Client: What surface does the binder cover on this bacterial DM2 domain-containing protein?
The target sequence is MAKATAKETPTKKAEAPAPKKAAKPAPKKAAQKTSGKTPDGKANSGIMAPLNVSADLAKIVGKEPLPRTQIIKKIWDYIKANDLQDKENRRMINADKDLKVVFDGKDQVSMFELAKVVNNHVKK
The starting design, a 90-residue minibinder, is SEEKMRRAERIKRRMRRLFKEYEELKKLVPEENPDFQELREAYDFFQIMYEMLKESPEKFDFEDLELLEEILEEFWEKFRKLRRKVRRQQ

Predicted structure:
């Protein structure tokens, strides 16, 4: 049985992953930096706040400010209505002319990327 | 269709479990960890899909639900790998 020897191999320390500069520190306010937070868990922590959409995104979802979830719903409806899912890999979206502008010129993006791409086209 | 609706309910239950376990792992992982950032983007997507399933399940056909289940399982696999890595570094 000897292979049951516990090789308590010393774990390697985390090799230093490249630091990500993705998070820009928010400007600090003197009083406190919480705004729009809710005690209801995560339901009101920004995902439900209405957002203004870019002119390019408005061609797809309209100009009305909408929560991020509603914006994604409208994009999804557009994708389904225009049959933009890739037939061999349905997790991929093949952009038409209007959607390509929202995708920053990409012809294809994954469903996971939709939230990221929307973030580039909305603002408070 | 009753079968489609039952499948949608099953997916929603798995998503709620995912949300709970993700929030627990978030407490243990530095925000700049690149593996965690990838999971965060997927997590945002699943929150949105959960709300769509809750509000408008009829917009999902069986193939959409199968795809959603597949990508949810991929997320769980990546999540479990990161959780194991994090625990070994503790």

Consultant: A largely helical patch, where the target's I72, M111 and F112 offer hydrophobic surface among charged residues such as K73, R90 and K116. The binder meets it mainly with its second and third helices. Every structure and effect here is computed, resting on a prediction of the interface and not on measurement.

Client: If we make Q47R/E51Y in the binder, do we lose predicted affinity?

Consultant: No, we gain it, and this mutant becomes the working design. Both sites are in helix 2. Q47 only grazes the target's I47, and arginine finds no lasting partner. E51 brushes the target's K73, whereas tyrosine rests against its I47. That hydrophobic contact plausibly helps, though the substitutions aren't separated.

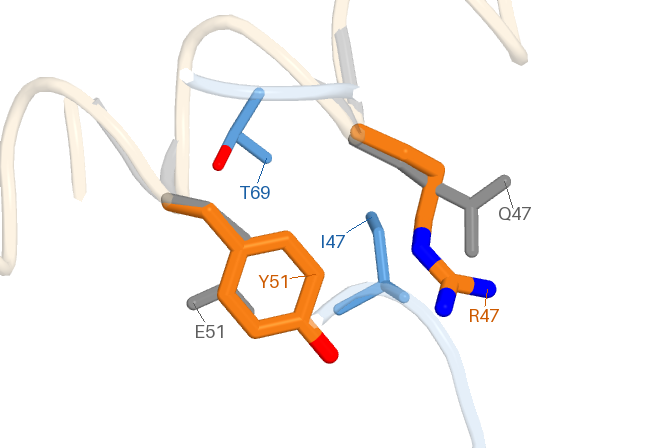
Q47R/E51Y near target I47 and T69, the old binder overlaid on the new pose, with old side chains gray, new ones orange and target residues blue. Throughout, dashed lines are the polar contacts of just the one model drawn; only those that persist from model to model count as bonds in the text.

Client: Is the E63D variant predicted to bind worse than the working design?

Consultant: No, far better, so it carries forward. In helix 3, glutamate skims the target's R90, and aspartate skims K80 and R90. Elsewhere, the binder's F45 gains the target's I72 and L114, and its E41 settles against K116. The shorter side chain may let helix 2 seat better.

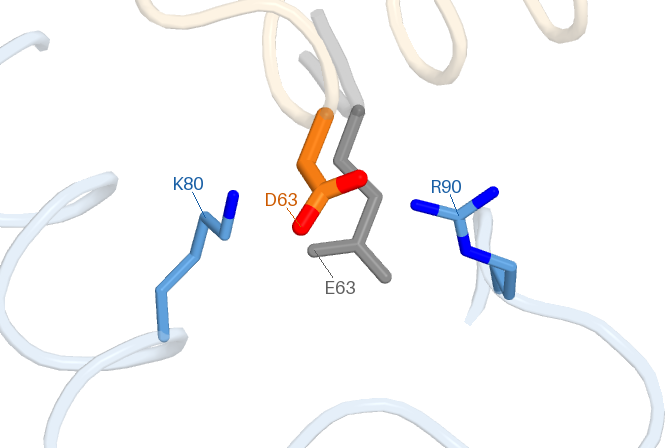
E63D beside target K80 and R90.

Client: Is predicted binding lost with D64T/I71T?

Consultant: Yes, it declines. In helix 3, T64 keeps aspartate's hydrogen bond to the target's W76 but cannot form its salt bridge with K80. T71 keeps the target's M111, exchanging W76 and R91 for F112. The lost charge pair may matter, but either substitution could be responsible.

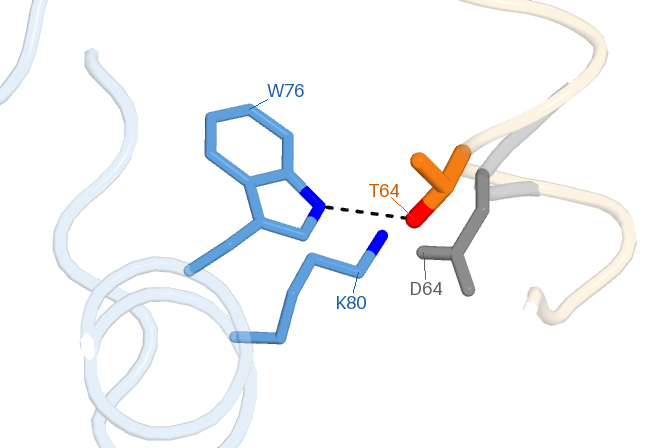
D64T with target W76 and K80.

Client: If we make E41Q, do we lose predicted affinity?

Consultant: Yes, it falls sharply. The binder's E41, in helix 2, forms a salt bridge with the target's K116 despite lying near the acidic E113. Neutral glutamine only brushes these and F112. In this setting, the attraction seems to outweigh the repulsion.

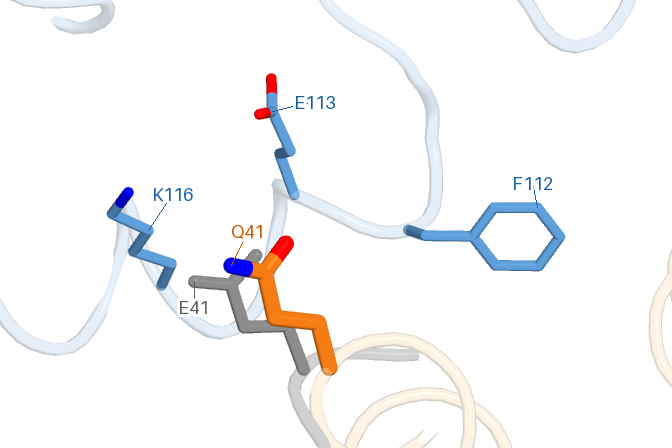
E41Q facing target F112, E113 and K116.

Client: Is the E41Q/D44N/M52V variant worse than the working design in modelled binding?

Consultant: No, they're comparable, and the working design stays. The bridge to the target's K116 disappears again. Further along helix 2, N44 gives up a faint touch on the target's A115, and V52 keeps methionine's contacts with T69 and K73. The binder's K59 gains a hydrogen bond to the target's Q70. The added substitutions apparently offset E41Q, so that bridge isn't indispensable.

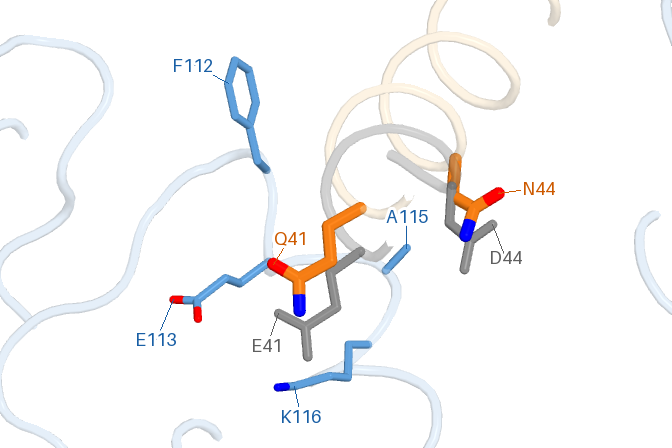
E41Q/D44N near target F112, E113, A115 and K116.

Client: Is modelled binding lost with R7E/E41Q?

Consultant: Yes, it declines severely, and the binder cannot be placed reliably. R7, in helix 1, has no regular target partner, while E41Q removes the charge that pairs with the target's K116. E41Q is already costly alone, so the part played by R7E is unclear.

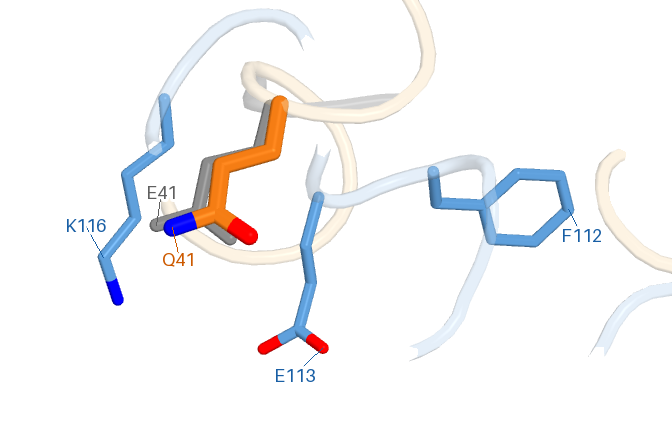
E41Q overlaid on the earlier pose, with target F112, E113 and K116.

Client: If we make L68Y, do we lose computed affinity?

Consultant: Yes, a great deal. Leucine in helix 3 lies against the target's W76, while tyrosine only skims W76 and M111. The binder's F45 also loses the target's I72 and L114. The larger, more polar ring probably fits badly and unsettles the neighboring helix.

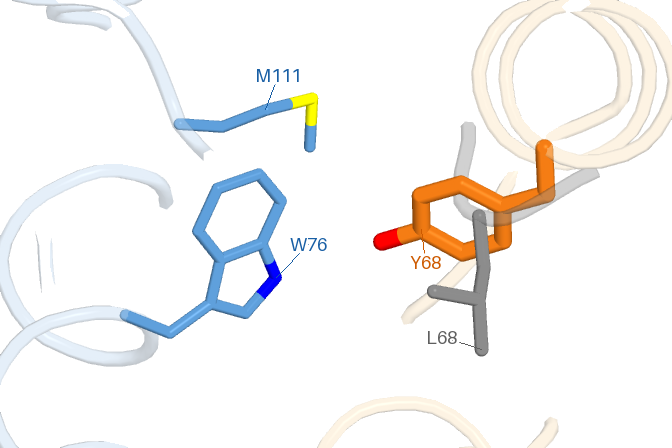
L68Y beside target W76 and M111.

Client: Is the E41S/F75Y variant expected to bind worse than the working design?

Consultant: Yes, much worse. Serine is short and uncharged, and loses the bridge to the target's K116. In helix 3, tyrosine meets the target's F112 as phenylalanine does. The binder moves, and its F45 leaves the target's I72, W76 and L114. Neither substitution can be blamed alone.

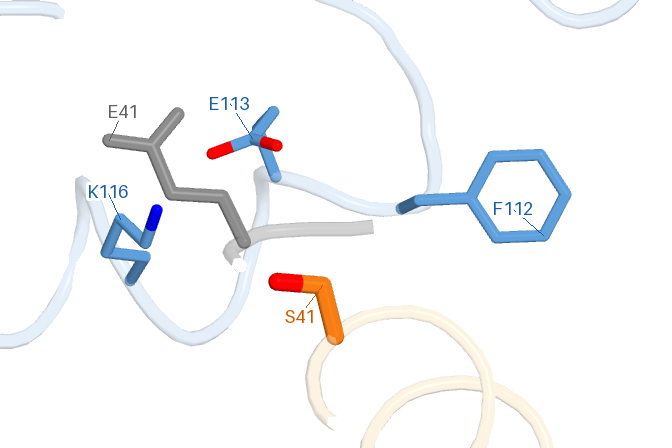
E41S with target F112, E113 and K116.

Client: Is predicted binding lost with W76I, at the binder's own tryptophan?

Consultant: Yes, it declines. Neither side chain at this helix 3 site holds a target contact, yet the binder's F45 loses the target's I72 and W76, and its F60 loses K73. The effect looks indirect; perhaps the tryptophan supports the binder's fold.

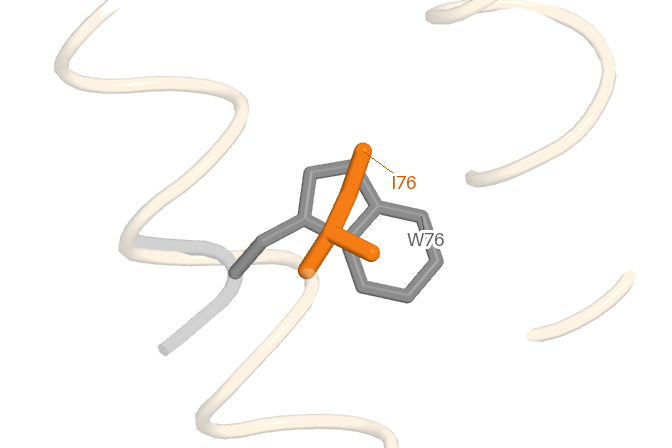
Binder W76I, with no target residue close enough to draw.

Client: If we make D63E/L67M, do we lose predicted affinity?

Consultant: Yes, it falls steeply. In helix 3, E63 gains a salt bridge with the target's R90, and M67 keeps leucine's contacts with W76, R90 and M111. But the binder repositions, taking its F45 off the target's I72, W76 and L114. This fits the earlier preference for aspartate, although L67M may contribute. An extra salt bridge needn't improve the whole interface.

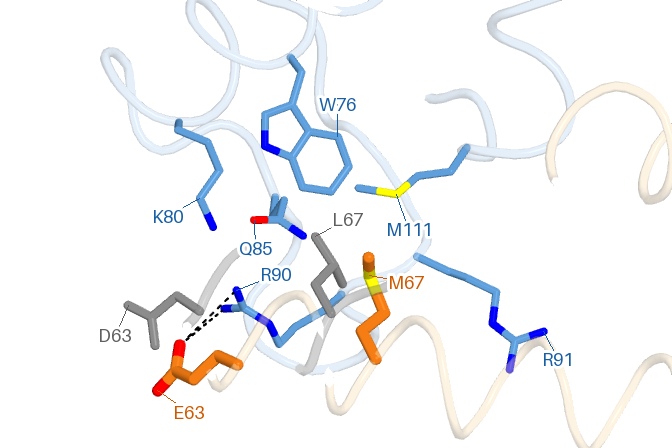
D63E/L67M among target W76, K80, Q85, R90, R91 and M111.

Client: Is the I48L/M52V/S56H variant predicted to bind worse than the working design?

Consultant: No, it's better, and becomes the working design. In helix 2, L48 keeps the target's R68 and I72 while trading T69 for I47 and A115. V52 retains the target's T69 and K73. In the loop, H56 lightly reaches the target's Q70, where serine has no partner. Leucine's different branching may suit this hydrophobic spot, though the three share the credit.

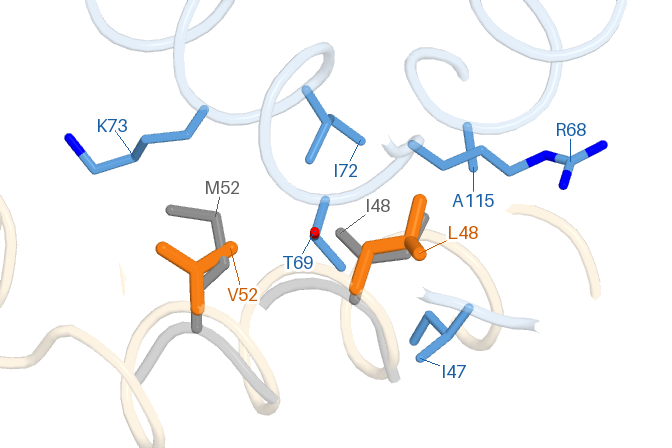
I48L/M52V against target I47, R68, T69, I72, K73 and A115.

Client: Is computed binding lost with F75Q?

Consultant: Yes, it declines heavily. Glutamine still meets the target's F112, but a polar amide probably covers that ring less well than phenylalanine does. Nearby, the binder's I71 loses the target's W76, and its E74 stops resting against R91.

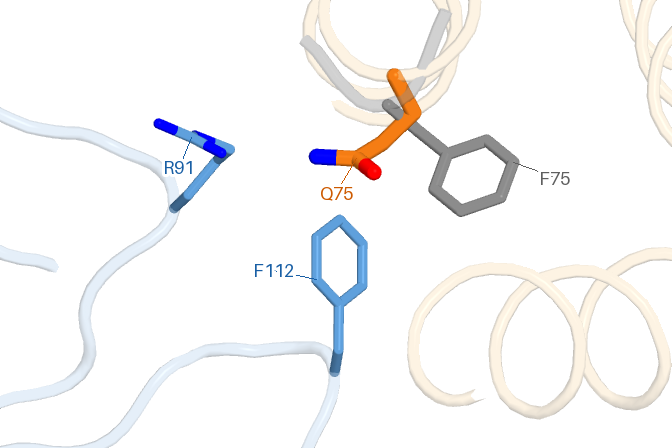
F75Q near target R91 and F112.

Client: If we make E41L/L48Q/L67W, do we lose modelled affinity?

Consultant: Yes, drastically, and no dependable pose emerges. E41L removes the charge facing the target's K116, L48Q puts a polar group where leucine meets its I47 and I72, and L67W adds bulk beside its W76 and M111. Any of these could disrupt the fit.

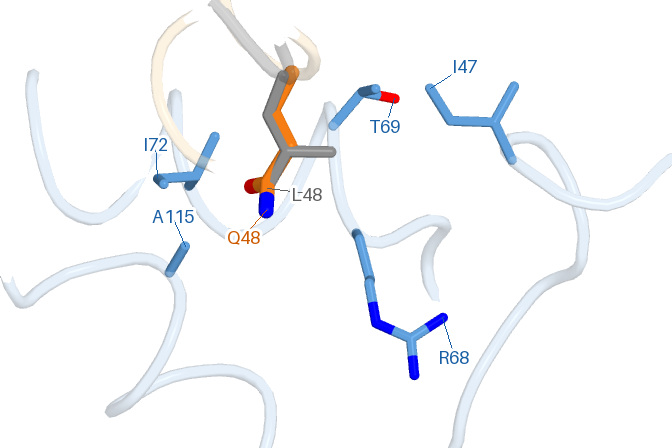
L48Q overlaid on the earlier pose, with target I47, R68, T69, I72 and A115.

Client: Is the M49Q/F60L/L67M variant worse than the working design in predicted binding?

Consultant: Yes, far worse. In helix 2, methionine leans on the target's W76, which glutamine merely grazes. In the loop, L60 keeps the target's K73, while M67 exchanges its Q85 and R90 for K80. The binder shifts, breaking the bridge to the target's K116. Weaker hydrophobic packing is a possible cause, but no substitution is isolated.

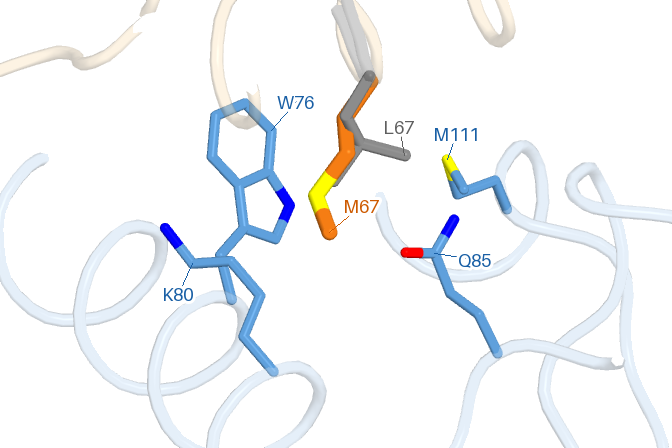
L67M with target W76, K80, Q85 and M111, the old binder overlaid on the new pose.

Client: Is predicted binding lost with F60H?

Consultant: Yes, by a wide margin. Phenylalanine lies along the target's K73, whereas histidine holds no lasting contact. The binder's V52 also loses that lysine, and its F45 loses the target's W76. A nonpolar ring probably steadies the loop against the target better than a smaller, polar one.

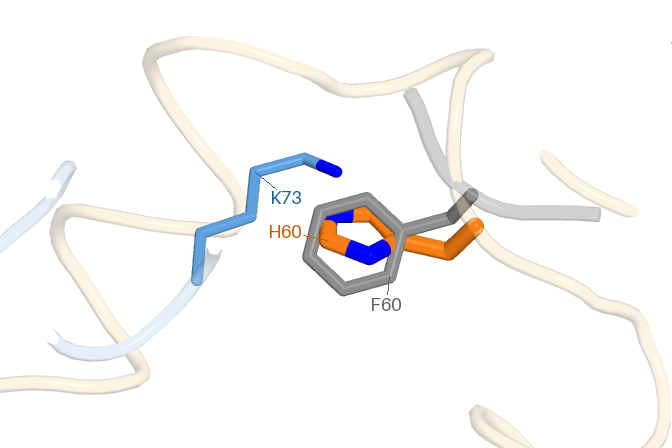
F60H beside target K73.

Client: If we make F45Y/L67W/E74N, do we lose predicted affinity?

Consultant: Yes, it falls a long way, leaving the binder's position uncertain. F45Y adds a hydroxyl where the ring sits among the target's I72, W76, M111 and L114. L67W enlarges a contacting side chain, and E74N removes the charge that pairs with the target's R91. Burying a hydroxyl can be costly, but the effects can't be untangled.

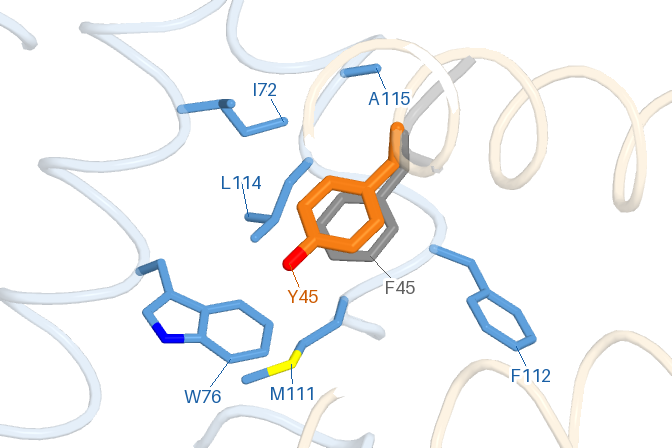
F45Y overlaid on the earlier pose, with target I72, W76, M111, F112, L114 and A115.

Client: Is the K59S/I71T variant expected to bind worse than the working design?

Consultant: No, it's better, and is now the working design. In the loop, K59 hydrogen-bonds to the target's Q70 and has a backbone hydrogen bond with K73. Serine instead bonds to the target's D77, with a backbone bond involving W76. T71 again trades the target's W76 and R91 for F112, keeping M111. The binder resettles, bringing its F60 onto the target's W76. A small polar residue may suit this loop, but since I71T fares worse alongside D64T, its own effect remains open.

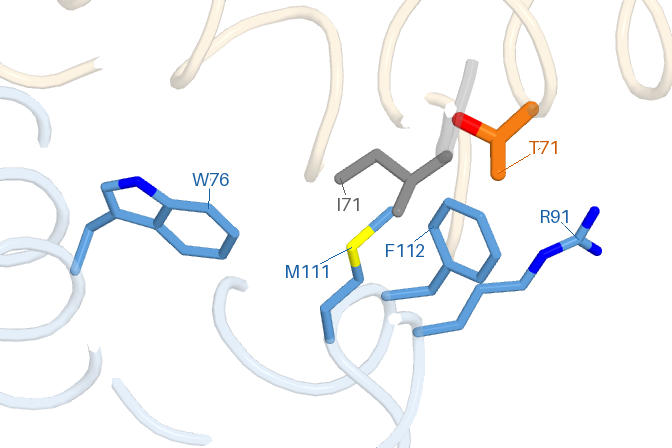
I71T with target W76, R91, M111 and F112.

Client: Is modelled binding lost with R47Q/M49K/Y51F?

Consultant: Yes, it declines sharply. Binder position 47 has no steady partner either way. F51 keeps the target's I47 and T69 and adds M48. K49 keeps the target's W76 but loses I72, and the binder's S59 loses both hydrogen bonds. A charge on this hydrophobic surface is the likeliest problem, though that is an inference.

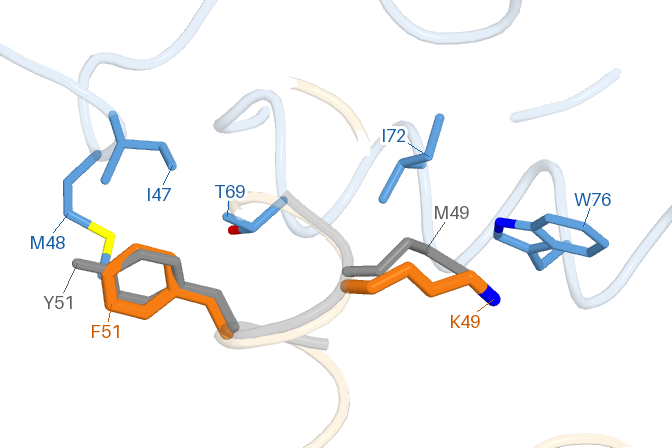
M49K/Y51F near target I47, M48, T69, I72 and W76.

Client: If we make L48E/F60Y, do we lose computed affinity?

Consultant: Yes, it falls greatly. E48 forms a salt bridge with the target's R68 but loses I47, and brings charge against I72 and A115. Y60 stays on the target's W76, while the binder's M49 loses both I72 and W76. The bridge may not repay burying an acid, though tyrosine's hydroxyl could also contribute.

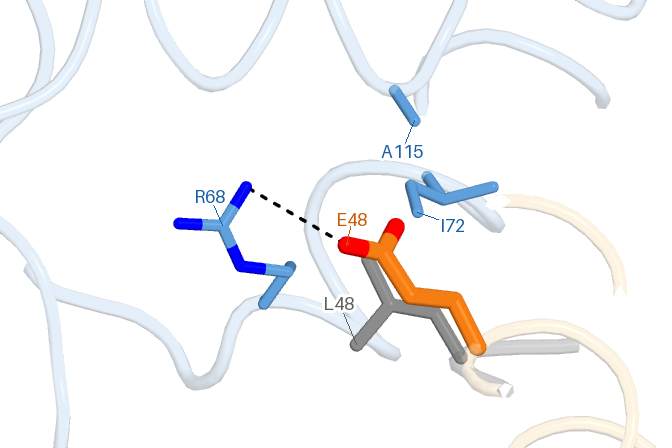
L48E with target R68, I72 and A115, the old binder overlaid on the new pose.

Client: Which design comes out best overall?

Consultant: The one carrying Q47R/I48L/E51Y/M52V/S56H/K59S/E63D/I71T. It is predicted to bind far better than the start, with a confidently modelled interface.
Its sequence is SEEKMRRAERIKRRMRRLFKEYEELKKLVPEENPDFQELREAYDFFRLMYYVLKEHPESFDFDDLELLEETLEEFWEKFRKLRRKVRRQQ

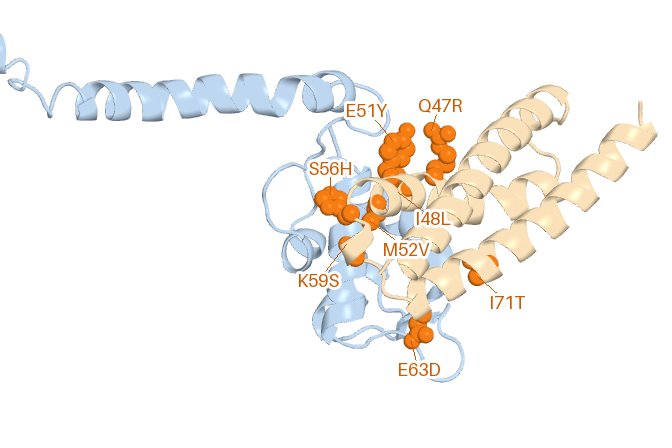
The final complex, with the target pale blue, the binder pale orange and side chains that differ from the start as orange spheres.

Client: So what does this target want from a binder?

Consultant: The predictions favor a hydrophobic center. The binder's F45 covers the target's I72, M111, F112 and L114, and often loses some of its contacts in poorer mutants. Around it, binder L48, M49 and Y51 cover the target's I47, I72 and W76, while binder F46 meets F112 and L67 meets M111. Single substitutions support phenylalanine at binder positions 60 and 75, leucine at 68, and tryptophan at 76 despite its lack of direct contact.

At the rim, they favor acids facing basic residues: binder E41, D61, D64 and E74 pair with the target's K116, K80, K80 and R91, respectively. Binder position 63 does better with the shorter aspartate, and the loop's H56 and S59 supply hydrogen bonds to the target's Q70 and D77.

They disfavor polar replacements at binder positions 60 and 75, tyrosine at 68, and removing the charge at 41 without compensation. Combined substitutions suggest, less firmly, avoiding polar or charged residues at 48 and 49, tryptophan or methionine at 67, and salt bridges gained at the expense of hydrophobic packing.